A phenylalanine on a strand, flanked by helices bearing both charged and nonpolar side chains, marks the middle of this binding site. The target is a response regulatory domain-containing protein from Cytophagales, and its partner is a 75-residue minibinder. None of these binders has been made or tested, so all structures and binding effects are predictions.

Target sequence: MKNSKNHYQNIFLIDDDRLFIVKYHKIFTNLVQYVNIEFSMSAATALVKLEDLHTKSRFPELITLDWNLRMGGGELFLEKFEQQFAHLYPNTKVLVISGMAREIAAAKQADYPFVIDVLPKPVSMKELSQIL

Starting binder: DELKEFLATLTLEELKIIYNALMDGYFEALEERAENGKAYAAINKAIYDALNPIINEVIKAIYEKEDELEEEEAQ

Folding the sequences together gives this model.
């Protein structure tokens, strides 16, 4: 039985590993009925895509962020999201997913109130269902 | 529906090849839009906008095929 009790219609996945994009896509389509899934593989391209979604009035309610994007991209994304979008979309939440240096990512959570959790990679369907 | 039916006829290996090719084109168009923001920006946006729903269907076909194979292995 697939009933969404939350208002997650648009989910955005940021991960430079195409395998994890497939994995998270599967999990979210199982957990959220009629979900729209967008994705990007870097902080810079994610911000461009989010601006496009903003102009289309399709901004995501949930963003999953791979902390270990190359060149410090995880924190770069959080900085730029805070500057560009957080005030426009106070209900948009970011879930940080970390394969390495999770304690460092968790320590940054207090700086970014839109970050709702920091979970270890790989993330299970059970863990994601608890966020939704 | 025609796309979904076509994808269902493919093997998991064929689907992964298509997926990677579409992702290459999608990400290249998005990178070009991010880097240039110029005359090609509208073309690149149109490219990744057109590819996104197709990639979503290919992803669904991939994990549906993976589930079929897992069921066969469990028998």
């Amino acid at each position: 039985m697939k009933n969404s009790k939350n208002h997650y219609q648009n989910i955005f996945l940021i991960d430079d590993d195409r395998l994890f994009i497939v994995k998270y896509h599967k999990i979210f389509t199982n957990l959220v009925q009629y979900v729209n899934i967008e994705f990007s593989m870097s902080a810079a391209t994610a911000l461009v895509k989010l601006e496009d979604l903003h102009t289309k009035s399709r901004f995501p309610e949930l963003i999953t962020l791979d902390w270990n994007l190359r060149m410090g991209g995880g924190e770069l994304f959080l900085e730029k999201f805070e500057q560009q979008f957080a005030h426009l979309y106070p209900n948009t939440k970011v879930l940080v997913i970390s394969g390495m240096a999770r304690e460092i990512a968790a320590a940054k959570q207090a700086d970014y109130p839109f970050v709702i959790d920091v979970l270890p990679k790989p993330v299970s369907m059970k863990e994601l269902s608890q966020i939704l | 529906d025609e796309l979904k039916e076509f994808l269902a006829t493919l093997t998991l290996e064929e689907l992964k090849i298509i997926y990677n090719a579409l992702m290459d084109g999608y990400f290249e168009a998005l990178e070009e839009r991010a880097e240039n923001g110029k005359a090609y920006a509208a073309i690149n946006k149109a490219i990744y906008d057109a590819l996104n729903p197709i990639i979503n269907e290919v992803i669904k076909a991939i994990y549906e095929k993976e589930d079929e194979l897992e069921e066969e292995e469990a028998q």

The binder's helix 2 runs from target R18 past F39 and M41 to V48. Helix 3 runs back from target D52 and K49, past F39, to H25 and K26. Each design alters the parent sequence, meaning the best binder so far.

The first design combines E31I and N56V. E31, in helix 2, grazes target T45, while N56, in helix 3, hydrogen-bonds to target H25 and the I37 backbone. For this binder, the pair is predicted to hinder binding severely. No reliable bound arrangement emerges. Valine's side chain cannot form those hydrogen bonds, a plausible cost, though either swap could be responsible.

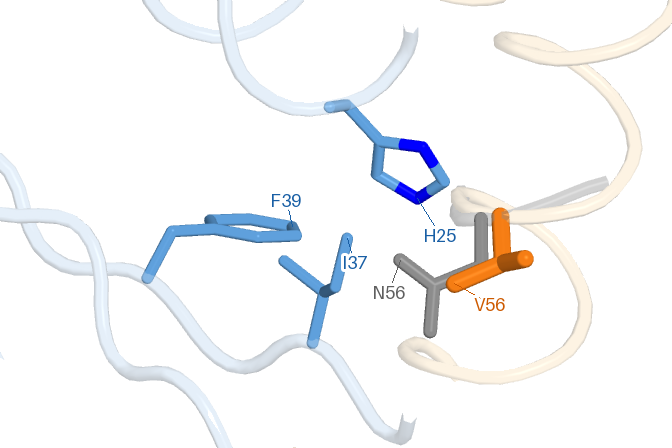
N56V laid onto the parent's pose, with the old side chain gray, the new one orange, and target H25, I37 and F39 blue. In every panel, a dashed line is a polar contact in that particular model; the text counts only contacts that most of the models share.

Next come Y19G, N52K and N56Q. Y19 rests against target R18 and V22 and bonds to the R18 backbone, N52 bonds to target E38, and N56 to target H25 and I37. Predicted binding after these swaps is sharply reduced. The binder's placement becomes uncertain, perhaps partly because glycine removes a packing ring and tends to weaken helices.

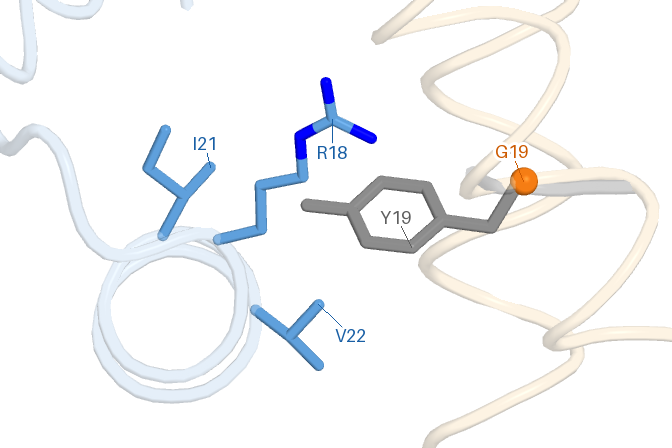
Y19G on the parent's pose, beside target R18, I21 and V22.

K60A and Y63F alter the far end of helix 3. K60 lies against target H25, while Y63 touches target K26 and hydrogen-bonds to T29. Relative to the parent sequence, the pair seems to strongly disfavor the modelled complex. No dependable interface remains to inspect, but losing both the lysine's reach and the tyrosine's hydroxyl may loosen this end.

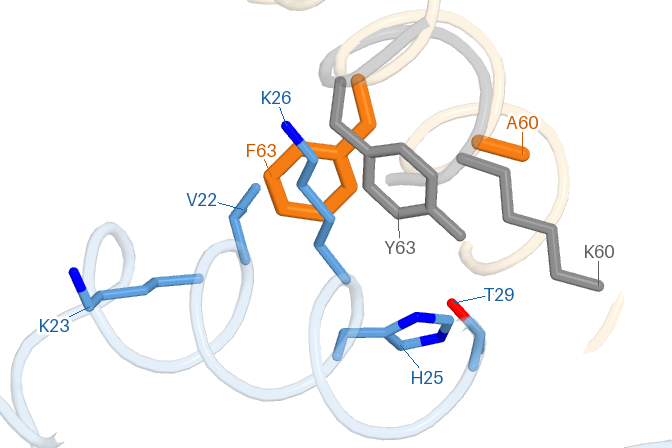
Y63F and K60A on the parent's pose, near target H25, K26 and T29.

M23F, K45W and I55H each introduce a ring. M23 nestles among target R18, F39 and M41, K45 touches target D52, and I55 meets target F39. The combination is computed to be highly unfavorable for binding. The binder finds no convincing position, possibly because rigid rings fit poorly where aliphatic side chains surround target F39.

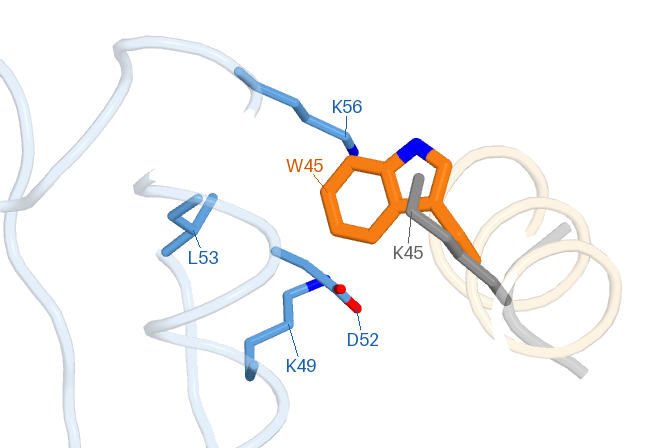
K45W on the parent's pose, with target K49, D52, L53 and K56.

Y48Q replaces a helix 3 tyrosine that lies against target K49 and D52 and hydrogen-bonds to the latter. This variant's predicted binding falls far below the parent's. The single swap leaves no trustworthy complex. Glutamine can still make hydrogen bonds, so the ring's surface and reach probably matter.

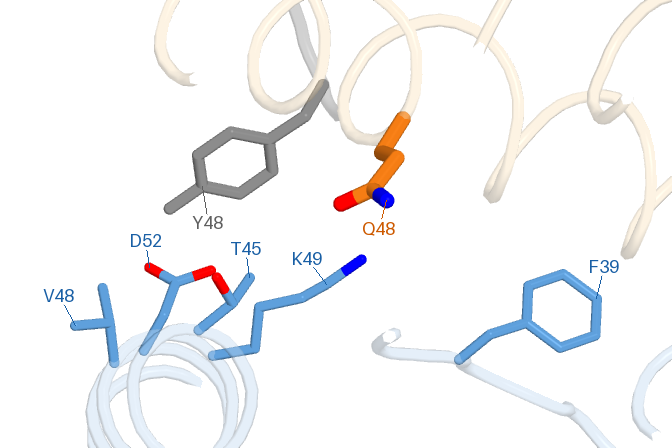
Y48Q among target F39, T45, V48, K49 and D52.

F27I changes a helix 2 residue that contacts target M41 and T45. For this binder, the swap is expected to help binding. I27 keeps only the M41 contact, while binder L30 now reaches target K49 and binder A34 reaches target A44. Binder M23 loses target M41, and binder D49 loses its salt bridge to target K49. A smaller side chain may let helix 2 settle closer. F27I joins the parent sequence.

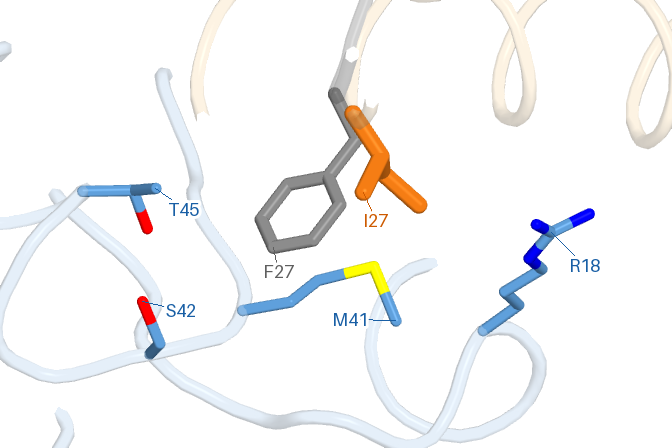
F27I beside target R18, M41, S42 and T45.

Y26R and Y48F exchange two tyrosines. Y26 sits against target F39 and hydrogen-bonds to its backbone and to K49, while Y48 touches target K49 and bonds to D52. Modelled binding after these swaps drops steeply. The binder has no well-defined placement, which may reflect the loss of both hydroxyls or the arrival of arginine near positive target K49.

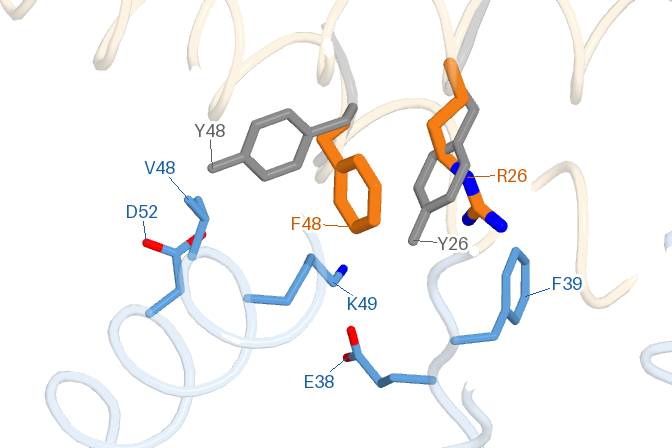
Y26R and Y48F on the parent's pose, near target F39, K49 and D52.

In helix 3, I59Y replaces a residue touching target V22 and H25, and Y63E replaces one leaning on target K26. Relative to the parent sequence, they seem to heavily disfavor complex formation in the prediction. No credible complex results. Tyrosine may be too bulky at 59, and any attraction between glutamate and target K26 appears insufficient.

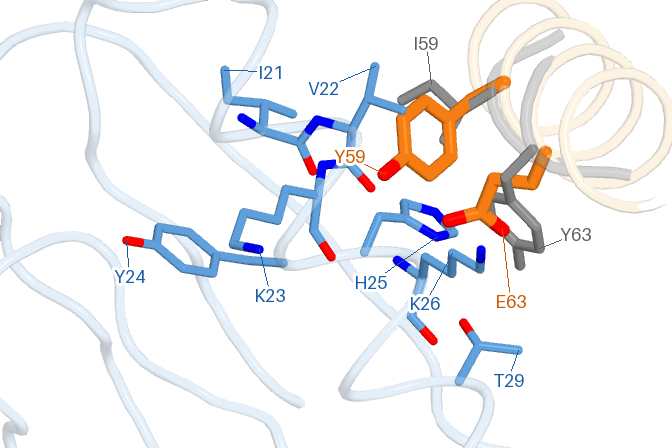
I59Y and Y63E on the parent's pose, near target V22, H25 and K26.

The next design pairs D1S, at a terminus with no lasting target contact, with I27D, at the residue touching target M41. Together they are predicted to be favorable for binding. D27 still touches target M41 and binder M23 regains it, although binder N56 loses its bond to target I37. Position 27 apparently need not be hydrophobic, and a compact residue may leave room for M23, but D1S could contribute too. Both swaps carry forward.

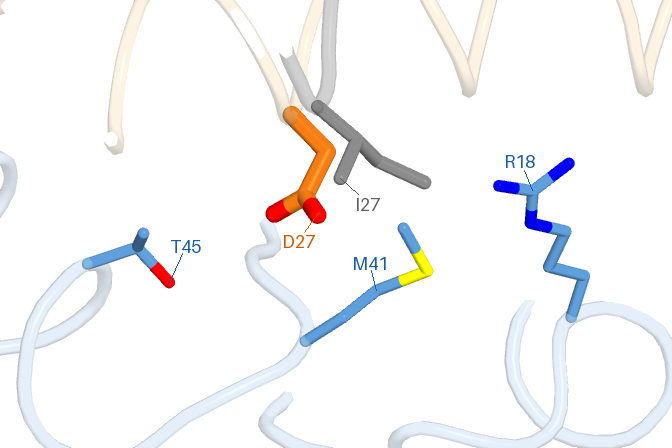
I27D with target R18, M41 and T45.

A39S alters a binder loop away from the contacts, and I59L reshapes a side chain lying against target V22, H25 and F39. In computed binding, the variant greatly underperforms the parent sequence. L59 keeps the first two partners but loses F39, while binder E31 gains target T45. Isoleucine's branching may fit better, though such modest changes hardly explain so large a drop.

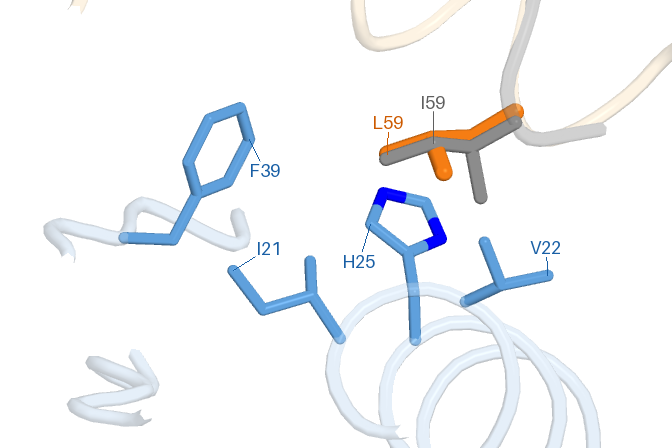
I59L among target I21, V22, H25 and F39.

K16W and K45E lie at opposite ends of the interface. K16 brushes target L19, and K45 touches target D52 near the like-charged K56. For this binder, the pair is predicted to be roughly binding-neutral. W16 covers target L19 and V22, and E45 forms a salt bridge with target K56 but sits near negative D52. Binder D49 also regains target K49. Gains and costs may cancel, and neither swap is kept.

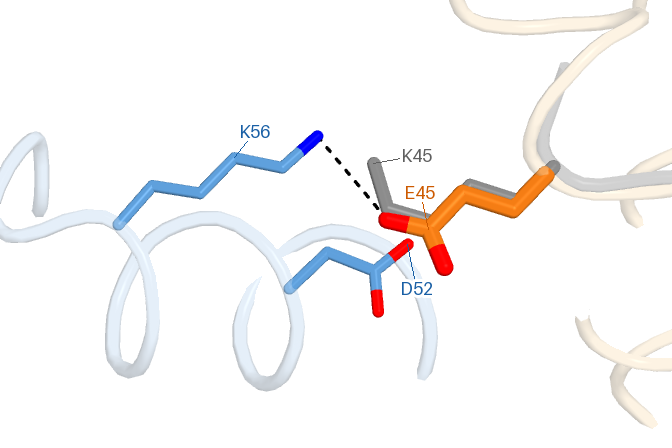
K45E with target D52 and K56.

L30M and A34V sit a turn apart in helix 2, where L30 contacts target T45 and K49 and A34 just reaches target V48. Binding after these swaps is expected to be reduced. M30 keeps the same partners, and V34 meets target A44, T45 and V48. The contacts do not explain the decline, although valine's low helix propensity might contribute.

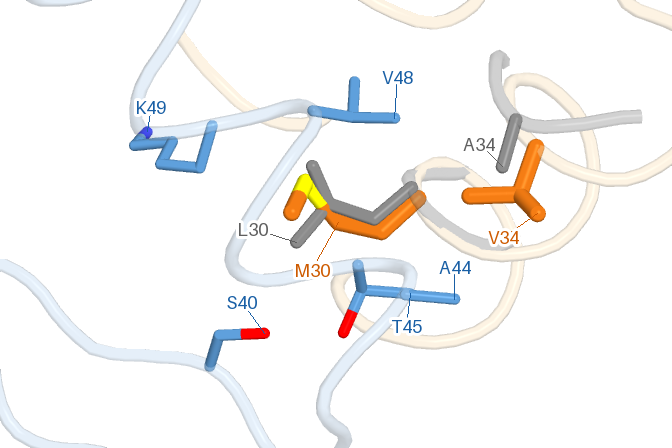
L30M and A34V facing target A44, T45, V48 and K49.

G25R and A39K, at positions with no persistent target contact, accompany N52F, whose asparagine now only skims target E38, F39 and K49. Relative to the parent sequence, the trio seems to favor the modelled complex. F52 lies against target E38 and F39, while R25 and K39 stay off the interface. Aromatic packing is a likely reason, but replacing glycine may also steady helix 2. All three swaps enter the parent sequence.

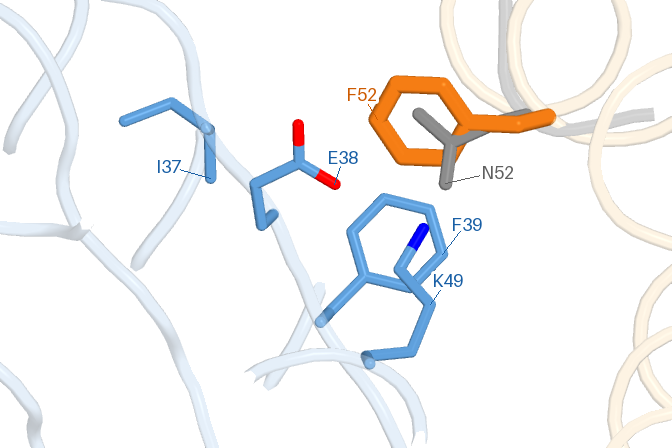
N52F beside target I37, E38, F39 and K49.

D24E, D27G and L30I run along helix 2. D24 forms a salt bridge with target R18, D27 touches target M41, and L30 contacts target T45, V48 and K49. The set is computed to be very unfavorable for binding. No clear docking position survives. Glycine may destabilize the helix, and even the two conservative swaps alter reach or branching.

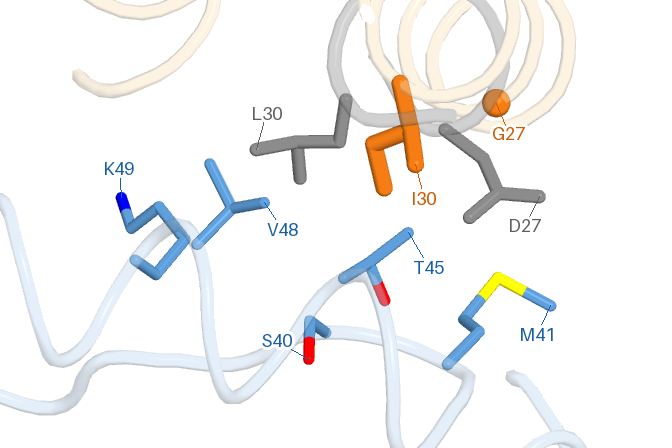
L30I and D27G on the parent's pose, near target M41, T45, V48 and K49.

Another design carries Y19Q, D24R and Y63K. Y19 and D24 both engage target R18, and Y63 covers target V22 and K26. Its predicted binding trails the parent's by a wide margin. Q19 retains only target V22, and R24 puts positive charge beside target R18. K63 loses target V22 but keeps K26 and bonds to N30. Disruption around target R18 probably outweighs the gains, which include a salt bridge from binder E31 to target R70.

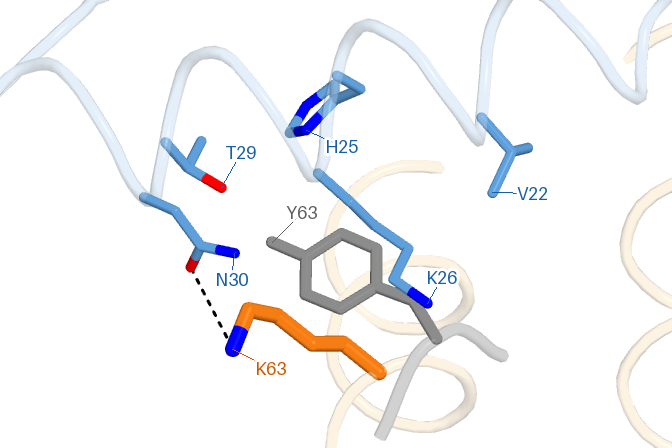
Y63K near target V22, K26, T29 and N30.

A34R puts a long, charged side chain where alanine tucks against target A44. For this binder, the swap is predicted to hinder binding greatly. R34 finds no stable partner, and binder L30 loses target K49. The position may suit only a small residue, consistent with the earlier design containing valine there.

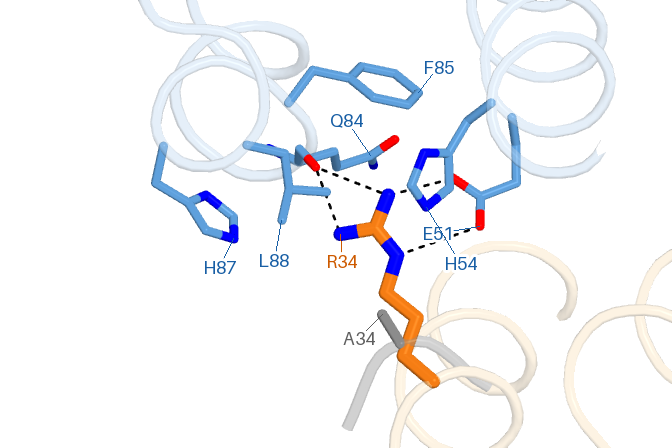
A34R with the parent laid onto the new pose, showing target E51, H54, Q84, F85, H87 and L88.

The best design is the one produced by G25R, A39K and N52F, which also carries D1S and F27D relative to the start. Its predicted binding is far better than the starting binder's, and its interface is modelled with confidence.

Final binder: SELKEFLATLTLEELKIIYNALMDRYDEALEERAENGKKYAAINKAIYDALFPIINEVIKAIYEKEDELEEEEAQ

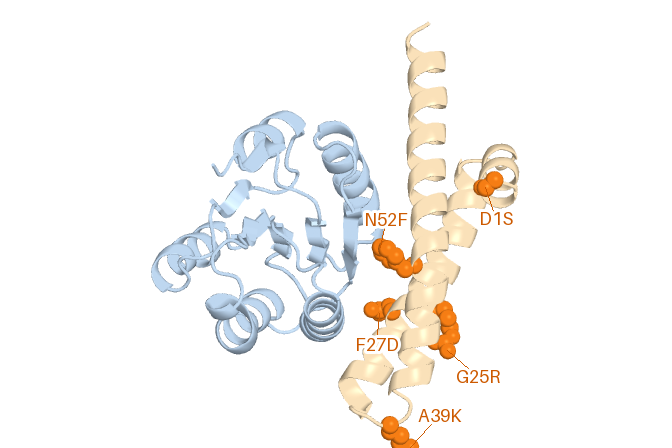
The final complex, with the target pale blue, the binder pale orange, and side chains that differ from the start as orange spheres.

The predictions favor a binder that surrounds target F39 with nonpolar and aromatic side chains, here M23, Y26, F52, I55 and I59. On one flank, binder Y19, N20 and acidic D24 hold target R18, N56 bonds to target H25, and Y63 covers target V22 and K26. On the other, binder L30 and Y48 meet the target helix bearing K49 and D52.

Single swaps give the clearest guidance, favoring tyrosine over glutamine at binder position 48, alanine over arginine at 34, and something smaller than phenylalanine at 27. Combined swaps suggest, less firmly, avoiding glycine at helical contact positions, positive charge beside target R18, and replacements for binder N56 or I59. Extra contacts alone do not ensure better predicted binding to this target.